# Shaping an antibody against a bacterial multidrug transporter

An arginine at the very end of the target sequence marks this site, beside helices bearing both hydrophobic and acidic side chains. The target is a bacterial multidrug transporter, possibly just one domain of it, and the binder is an antibody Fv. All structures and binding effects described here are computed, not measured.

Target: MVEPSKRDWKLYREKIGEWQEHYMKKLVKEYADYLCSDLPASTKFWEIEKRIKRDRKTPGVCIELRKSDMFWDIAGLIHDKVISMDDLEEFSDDLKEAVVLILRR

Starting design: VH: QVQLQETGGGLVQPGGSMKISCVTSGFTLSDYWMSWVRQSPGKGLEWVAEILPEMNGGTTYYAPSVKGRFTVSRDDSQNMVYLQMNNLRAEDTGIYYCAQRSVTPRDGEYWGQGTTVTVSS VL: DIVLTQTPLTLPVSPGQRATISCRASQSVSEYGLSFLNWYQQKPGQPPKLLVHAASKLASGVPARFSGSGSGTDFTLTIHPVEPEDFATYYCQQSLEEPLTFGGGTKLEIK

This is the structural model for those sequences.
Amino acid sequence: MVEPSKRDWKLYREKIGEWQEHYMKKLVKEYADYLCSDLPASTKFWEIEKRIKRDRKTPGVCIELRKSDMFWDIAGLIHDKVISMDDLEEFSDDLKEAVVLILRR
Amino acid sequence: QVQLQETGGGLVQPGGSMKISCVTSGFTLSDYWMSWVRQSPGKGLEWVAEILPEMNGGTTYYAPSVKGRFTVSRDDSQNMVYLQMNNLRAEDTGIYYCAQRSVTPRDGEYWGQGTTVTVSS
Amino acid sequence: DIVLTQTPLTLPVSPGQRATISCRASQSVSEYGLSFLNWYQQKPGQPPKLLVHAASKLASGVPARFSGSGSGTDFTLTIHPVEPEDFATYYCQQSLEEPLTFGGGTKLEIK
Repeated sequence: MVEPSKRDWKLYREKIGEWQEHYMKKLVKEYADYLCSDLPASTKFWEIEKRIKRDRKTPGVCIELRKSDMFWDIAGLIHDKVISMDDLEEFSDDLKEAVVLILRR
Repeated sequence: QVQLQETGGGLVQPGGSMKISCVTSGFTLSDYWMSWVRQSPGKGLEWVAEILPEMNGGTTYYAPSVKGRFTVSRDDSQNMVYLQMNNLRAEDTGIYYCAQRSVTPRDGEYWGQGTTVTVSS
Repeated sequence: DIVLTQTPLTLPVSPGQRATISCRASQSVSEYGLSFLNWYQQKPGQPPKLLVHAASKLASGVPARFSGSGSGTDFTLTIHPVEPEDFATYYCQQSLEEPLTFGGGTKLEIK
């Protein structure tokens, strides 16, 4: 069976919201800094709309939780710098092993 | 019972082409990362190609020695994995194994019996 | 590429004795508190079979007489006591970096 352990899956469901909230705080700060820059208002308006449209499609903002996707989704979160391997410390060694294998592809 | 069986090996001339197949049963192929590994007396074991599950984009990976010449593919509905080998060279000679690769080795890792590919004049 | 060097190339032992096989990596295969080093067994006419993953963790169904150890660049597979069915070729394999690479093999032979 190519699925995570029950413990890792439960832990992931408990942590994903916290990870996404932390990441979105970073995005909101970046948006705020951009909006405060010395550019035309219309330029800022359409750029922010573009950035939000792009960012809401990323797993750091929006993700459907499925057991079969867990290893790949975690690797994607690391690739997108939403989290790092350090955030996986409480997870099993098997999960860490799997995530590193995926990341090195 | 997990089973993997490679077919399609044989003799081929340098520069020729060959397609080998892996017939799978006893597991849901669409859930698994599948690999081709070859073995030769001179070079030992070598990972050749890998293909991810379709739900993860179906991405393919190749060893540098075969990149551009070999194409791995899968047909999950038919429980088949394929390796198309083009522009074959003498150094491609060996036994080709299909392997079900698990990111969680606790669940087991299964290999076929292999099919022999001989590239010779 | 990470090169894995196995020693010895051939290891004659008698059943009941201890066999020790070494694998040395050209660079560390340990990261994040884990060692990405596997051991495979291959008998003539058969495909390789996974014995050990993460340097020291036995794969399902592998007898306790097999054990793996090591970290960084130096790894060891130990078989104690050697049983008649253990005479085979053993390969280490690293799973940290592409391309995934294998050692050259160690043939365990009856003395």

Numbering runs sequentially along each chain. Antibody residues are labelled heavy-chain or light-chain, and all others belong to the target. Each mutant is built on and compared with the template, the best design so far.

## Mutant 1

Q: What does light-chain Glu98→Thr do in CDR-L3?

A: It is predicted to boost binding and joins the template. Threonine still rests against target Arg105 but gives up glutamate's salt bridge. Among several shifts nearby, light-chain Glu97 gains a salt bridge to target Arg104 and light-chain Leu96 packs against that same arginine, which may outweigh the loss.

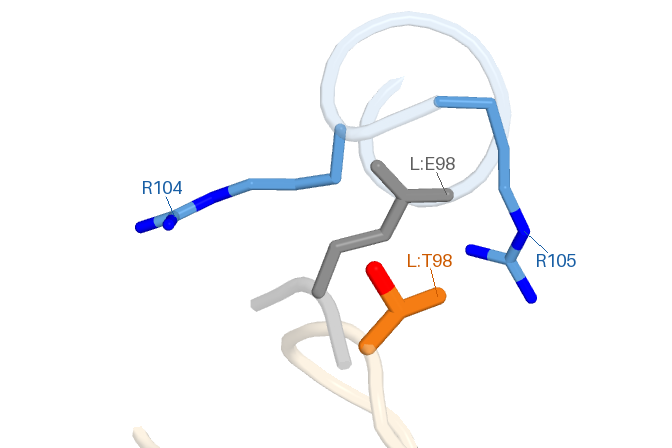
Light-chain Glu98→Thr beside Arg104 and Arg105, with the old side chain gray, the new one orange and target residues blue. Only one of the repeated predictions is pictured each time, with dashes for its possible hydrogen bonds; some don't hold up in repeat predictions, and the text doesn't count them.

## Mutant 2

Q: How does light-chain Ser95→Asn, also in CDR-L3, fare?

A: The edit is predicted to be neutral and is not kept. Serine only grazes target Leu101, and the larger asparagine merely brushes Leu101 and Arg105, apparently too lightly to matter.

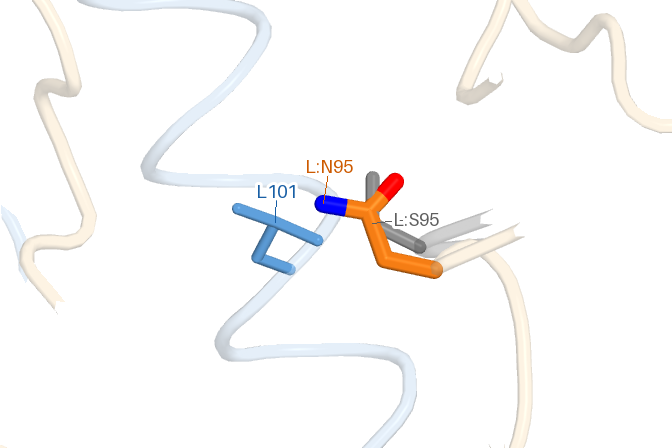
Light-chain Ser95→Asn near target Leu101.

## Mutant 3

Q: What follows from heavy-chain Asn56→Lys in CDR-H2?

A: Predicted affinity is higher, and the lysine is carried forward. Asparagine packs against target Trp72 and hydrogen-bonds to it. Lysine keeps the packing and trades the hydrogen bond for a salt bridge to Asp69. Its long hydrocarbon stem and positive tip seem well suited to an aromatic ring beside an acid.

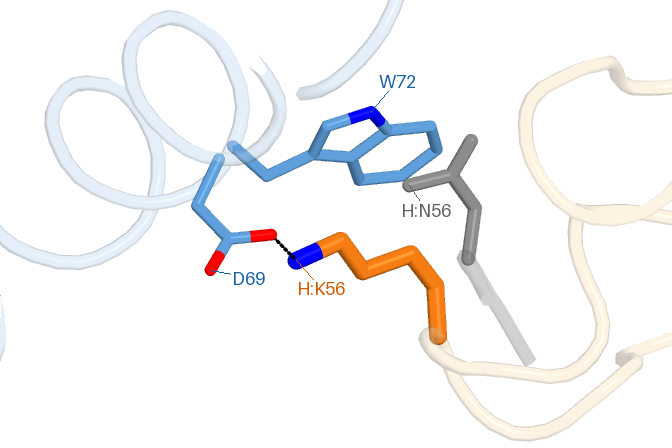
Heavy-chain Asn56→Lys with target Asp69 and Trp72.

## Mutant 4

Q: What happens with light-chain Ser95→Asn + Thr98→Leu in CDR-L3?

A: The pair is predicted to be advantageous, and both edits enter the template. Asparagine settles against target Leu101, which serine only skims, while leucine takes over threonine's contact with Arg105. The asparagine alone made little difference on an earlier template, but leucine is never tried alone, so the gain may depend on the combination.

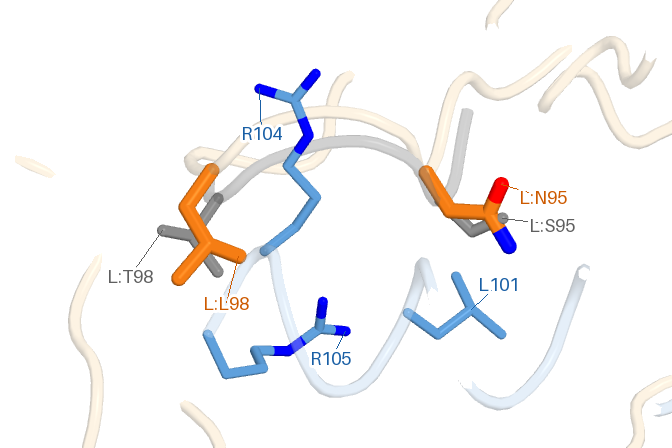
Light-chain Ser95→Asn + Thr98→Leu with target Leu101, Arg104 and Arg105.

## Mutant 5

Q: How does CDR-L1 respond to light-chain Phe36→Ile?

A: Predicted affinity is about the same, so phenylalanine stays. Its ring spans target Glu97, Val100 and Leu101, whereas the smaller isoleucine reaches only Val100. The contacts do not explain why this costs so little.

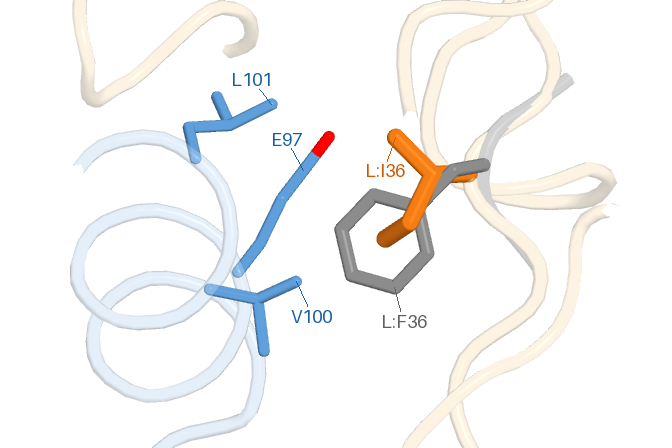
Light-chain Phe36→Ile beside target Glu97, Val100 and Leu101.

## Mutant 6

Q: What comes of heavy-chain Trp33→Tyr + light-chain Glu31→Gln, in CDR-H1 and CDR-L1?

A: Together they are predicted to diminish binding, and neither is kept. Tryptophan lies against target Trp72, Leu101, Ile102 and Arg105, while tyrosine makes only glancing contact with Arg104 and Arg105. Uncharged glutamine also forfeits glutamate's salt bridge to Arg104. Either loss, or both, could be responsible.

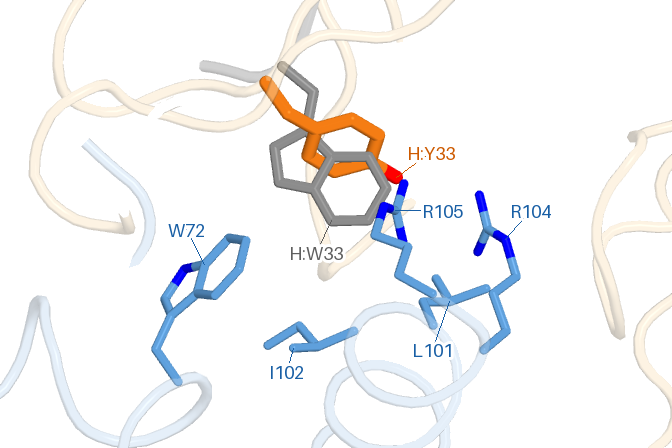
Heavy-chain Trp33→Tyr among target Trp72, Leu101, Ile102, Arg104 and Arg105.

## Mutant 7

Q: What is the effect of heavy-chain Asp31→Thr in CDR-H1?

A: It is predicted to be neutral, leaving the template unchanged. Aspartate leans on target Met1, which threonine scarcely reaches. This contact at the start of the target chain probably contributes little.

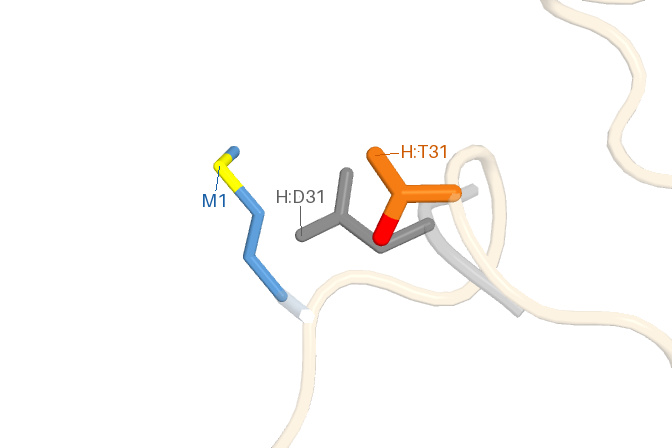
Heavy-chain Asp31→Thr near target Met1.

## Mutant 8

Q: How does heavy-chain Pro105→Ile + light-chain Leu96→Ile fare, in CDR-H3 and CDR-L3?

A: The pair is predicted to be tolerated, without a gain, and is set aside. The heavy-chain isoleucine meets target Leu101 as proline does, while the light-chain isoleucine loses most of leucine's contact with Arg104. New packing between heavy-chain Val103 and target Trp72 may compensate.

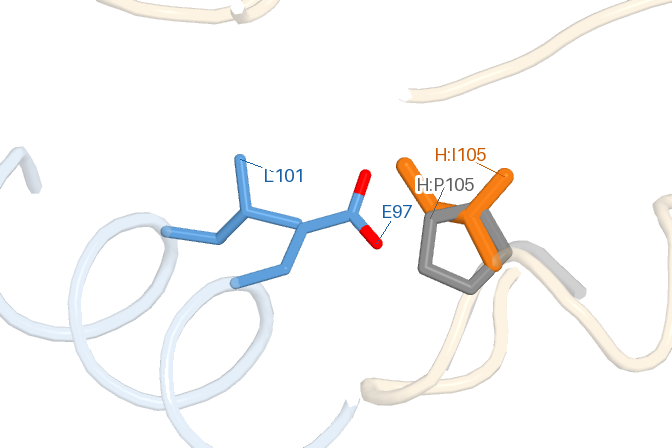
Heavy-chain Pro105→Ile with target Glu97 and Leu101.

## Mutant 9

Q: What does heavy-chain Tyr32→Pro + Leu52→Arg do in CDR-H1 and CDR-H2?

A: This mutant is predicted to be beneficial and becomes the template. Proline gives up tyrosine's contact with target Val2. Arginine preserves leucine's packing against Trp72 and adds hydrogen bonds to the backbone of Ile102 and Arg105. Backbone oxygens at the end of a helix are natural partners for arginine, which offers a plausible explanation, although neither edit is tested separately.

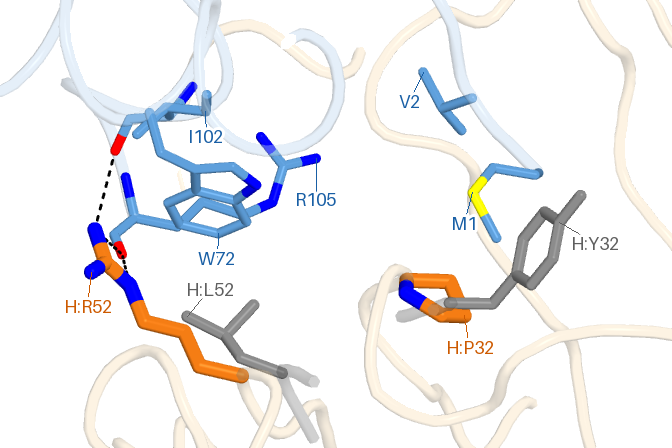
Heavy-chain Tyr32→Pro + Leu52→Arg with target Met1, Val2, Trp72, Ile102 and Arg105.

## Mutant 10

Q: What follows from light-chain His53→Asn in the framework?

A: Predicted affinity hardly moves, and histidine is retained. Both side chains hydrogen-bond to target Glu97, suggesting that either polar group can fill this role.

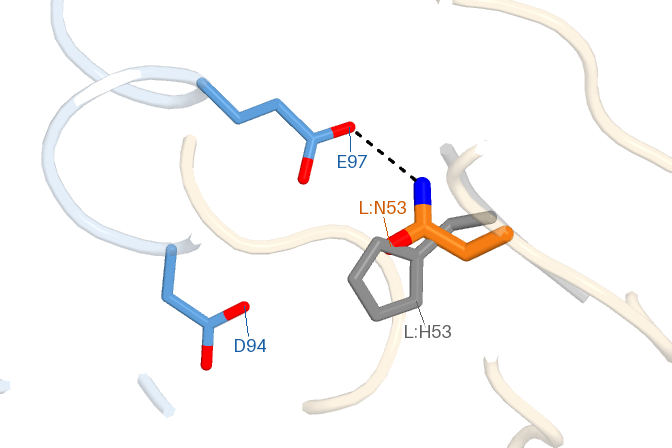
Light-chain His53→Asn near target Asp94 and Glu97.

## Mutant 11

Q: What happens with heavy-chain Trp33→Phe in CDR-H1?

A: The edit is predicted to be neutral, so the template keeps tryptophan. Phenylalanine loses target Leu101 but still packs against Trp72, Ile102 and Arg105. A smaller ring therefore seems sufficient if it stays seated, as the tyrosine of Mutant 6 does not, though that mutant has a different template and a second edit.

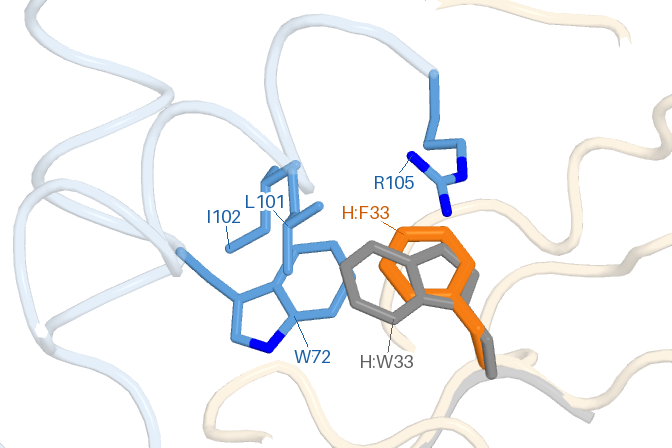
Heavy-chain Trp33→Phe among target Trp72, Leu101, Ile102 and Arg105.

## Mutant 12

Q: What is the effect of light-chain Leu34→Arg in CDR-L1?

A: It is predicted to be deleterious and is dropped. Leucine lies across target Asp93, Lys96 and Glu97. Arginine replaces that packing with a salt bridge to Asp93, and light-chain Asn95 also loses its packing against target Leu101. Charged residues have hydrocarbon portions too, and covering them appears to be worth more here than a new ion pair.

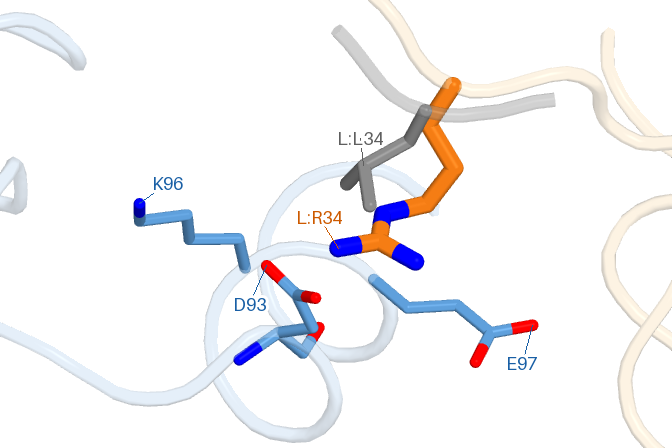
Light-chain Leu34→Arg beside target Asp93, Lys96 and Glu97.

## Mutant 13

Q: How does light-chain Glu31→Val + Tyr32→Leu fare in CDR-L1?

A: Predicted affinity is far lower, and the template stands. Glutamate's salt bridge to target Arg104 disappears, as does tyrosine's packing against Met85 and Val100. The antibody is modelled in a different orientation, with valine on Leu101 and leucine on Glu97 and Ala98. The original pair may help position the antibody, but their separate shares are unresolved.

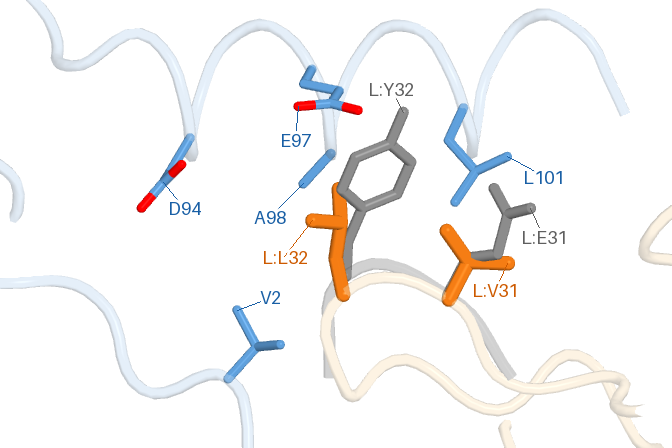
Light-chain Glu31→Val + Tyr32→Leu, with the old binder laid onto the new pose, near target Val2, Asp94, Glu97, Ala98 and Leu101.

## Mutant 14

Q: What comes of light-chain Tyr32→Asp + Ser35→Asn in the same loop?

A: The combination is predicted to be damaging and is not adopted. Aspartate keeps tyrosine's contact with target Met85 but loses Val100, while neither serine nor asparagine touches the target consistently. A short, charged side chain on a hydrophobic patch is the likelier cause, although asparagine could affect the loop indirectly.

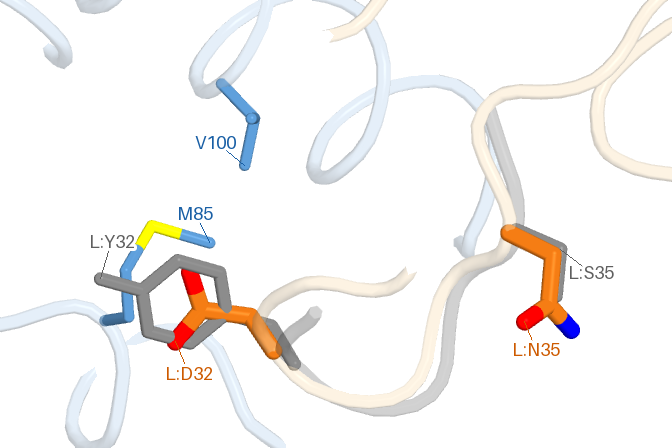
Light-chain Tyr32→Asp + Ser35→Asn with target Met85 and Val100.

## Mutant 15

Q: What does heavy-chain Lys56→Glu + light-chain Phe36→Leu do in CDR-H2 and CDR-L1?

A: These edits are predicted to diminish binding, and both are discarded. Leucine maintains phenylalanine's contacts with target Glu97, Val100 and Leu101. Glutamate packs against Trp72 and hydrogen-bonds to it, but loses lysine's salt bridge to Asp69. Heavy-chain Trp33 and heavy-chain Arg52 also slip off target Trp72, and the arginine loses its backbone bond to Ile102. This points toward the charge reversal without isolating it.

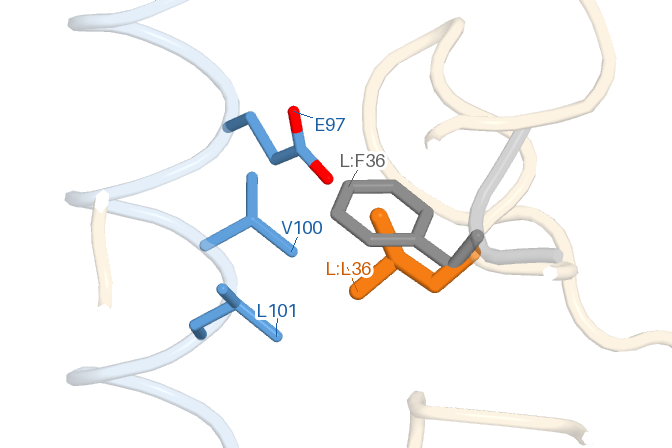
Light-chain Phe36→Leu beside target Glu97, Val100 and Leu101.

## The resulting design

The best design overall is Mutant 9, with a confidently modelled interface and far higher predicted affinity than the start. It carries heavy-chain Tyr32→Pro + Leu52→Arg + Asn56→Lys and light-chain Ser95→Asn + Glu98→Leu.

Final design: VH: QVQLQETGGGLVQPGGSMKISCVTSGFTLSDPWMSWVRQSPGKGLEWVAEIRPEMKGGTTYYAPSVKGRFTVSRDDSQNMVYLQMNNLRAEDTGIYYCAQRSVTPRDGEYWGQGTTVTVSS VL: DIVLTQTPLTLPVSPGQRATISCRASQSVSEYGLSFLNWYQQKPGQPPKLLVHAASKLASGVPARFSGSGSGTDFTLTIHPVEPEDFATYYCQQNLELPLTFGGGTKLEIK

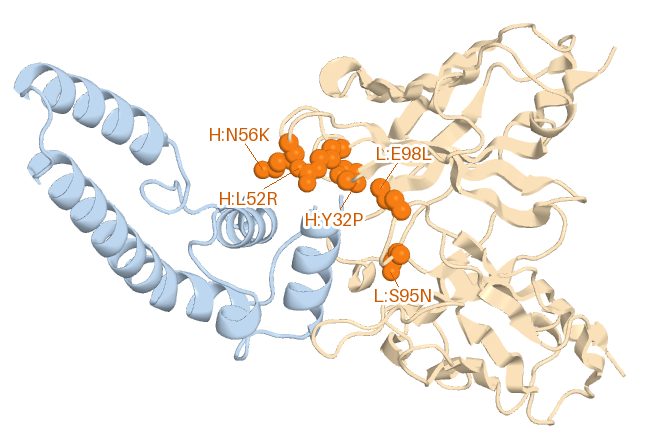
The whole final complex, with the target pale blue, the binder pale orange and side chains that differ from the start as orange spheres.

## What this target wants

Around target Trp72, the predictions favor long, positive side chains that pack against the ring while reaching a polar partner. Heavy-chain Lys56 reaches target Asp69, and heavy-chain Arg52, introduced in a pair, reaches the target's terminal backbone. Heavy-chain position 33 suits tryptophan or phenylalanine. Heavy-chain Val103 against target Phe71 and the salt bridge from heavy-chain Glu50 to target Arg105 also support the modelled interface, but are untested.

Along the target's last helix, the predictions favor keeping light-chain Leu34 across the charged surface, light-chain Tyr32 over Met85 and Val100, and light-chain Glu31 opposite Arg104, although evidence for the latter two comes from paired edits. Light-chain position 98 does better with an uncharged side chain against target Arg105. There is some freedom at light-chain position 36, which accepts isoleucine, and light-chain position 53, which accepts asparagine.

The predictions argue against trading light-chain Leu34 for arginine or replacing light-chain Glu31 and Tyr32 together with aliphatic residues. More tentatively, they disfavor an acid at heavy-chain position 56 or light-chain position 32. On this target, a new salt bridge is expected to help most when the packing around it survives.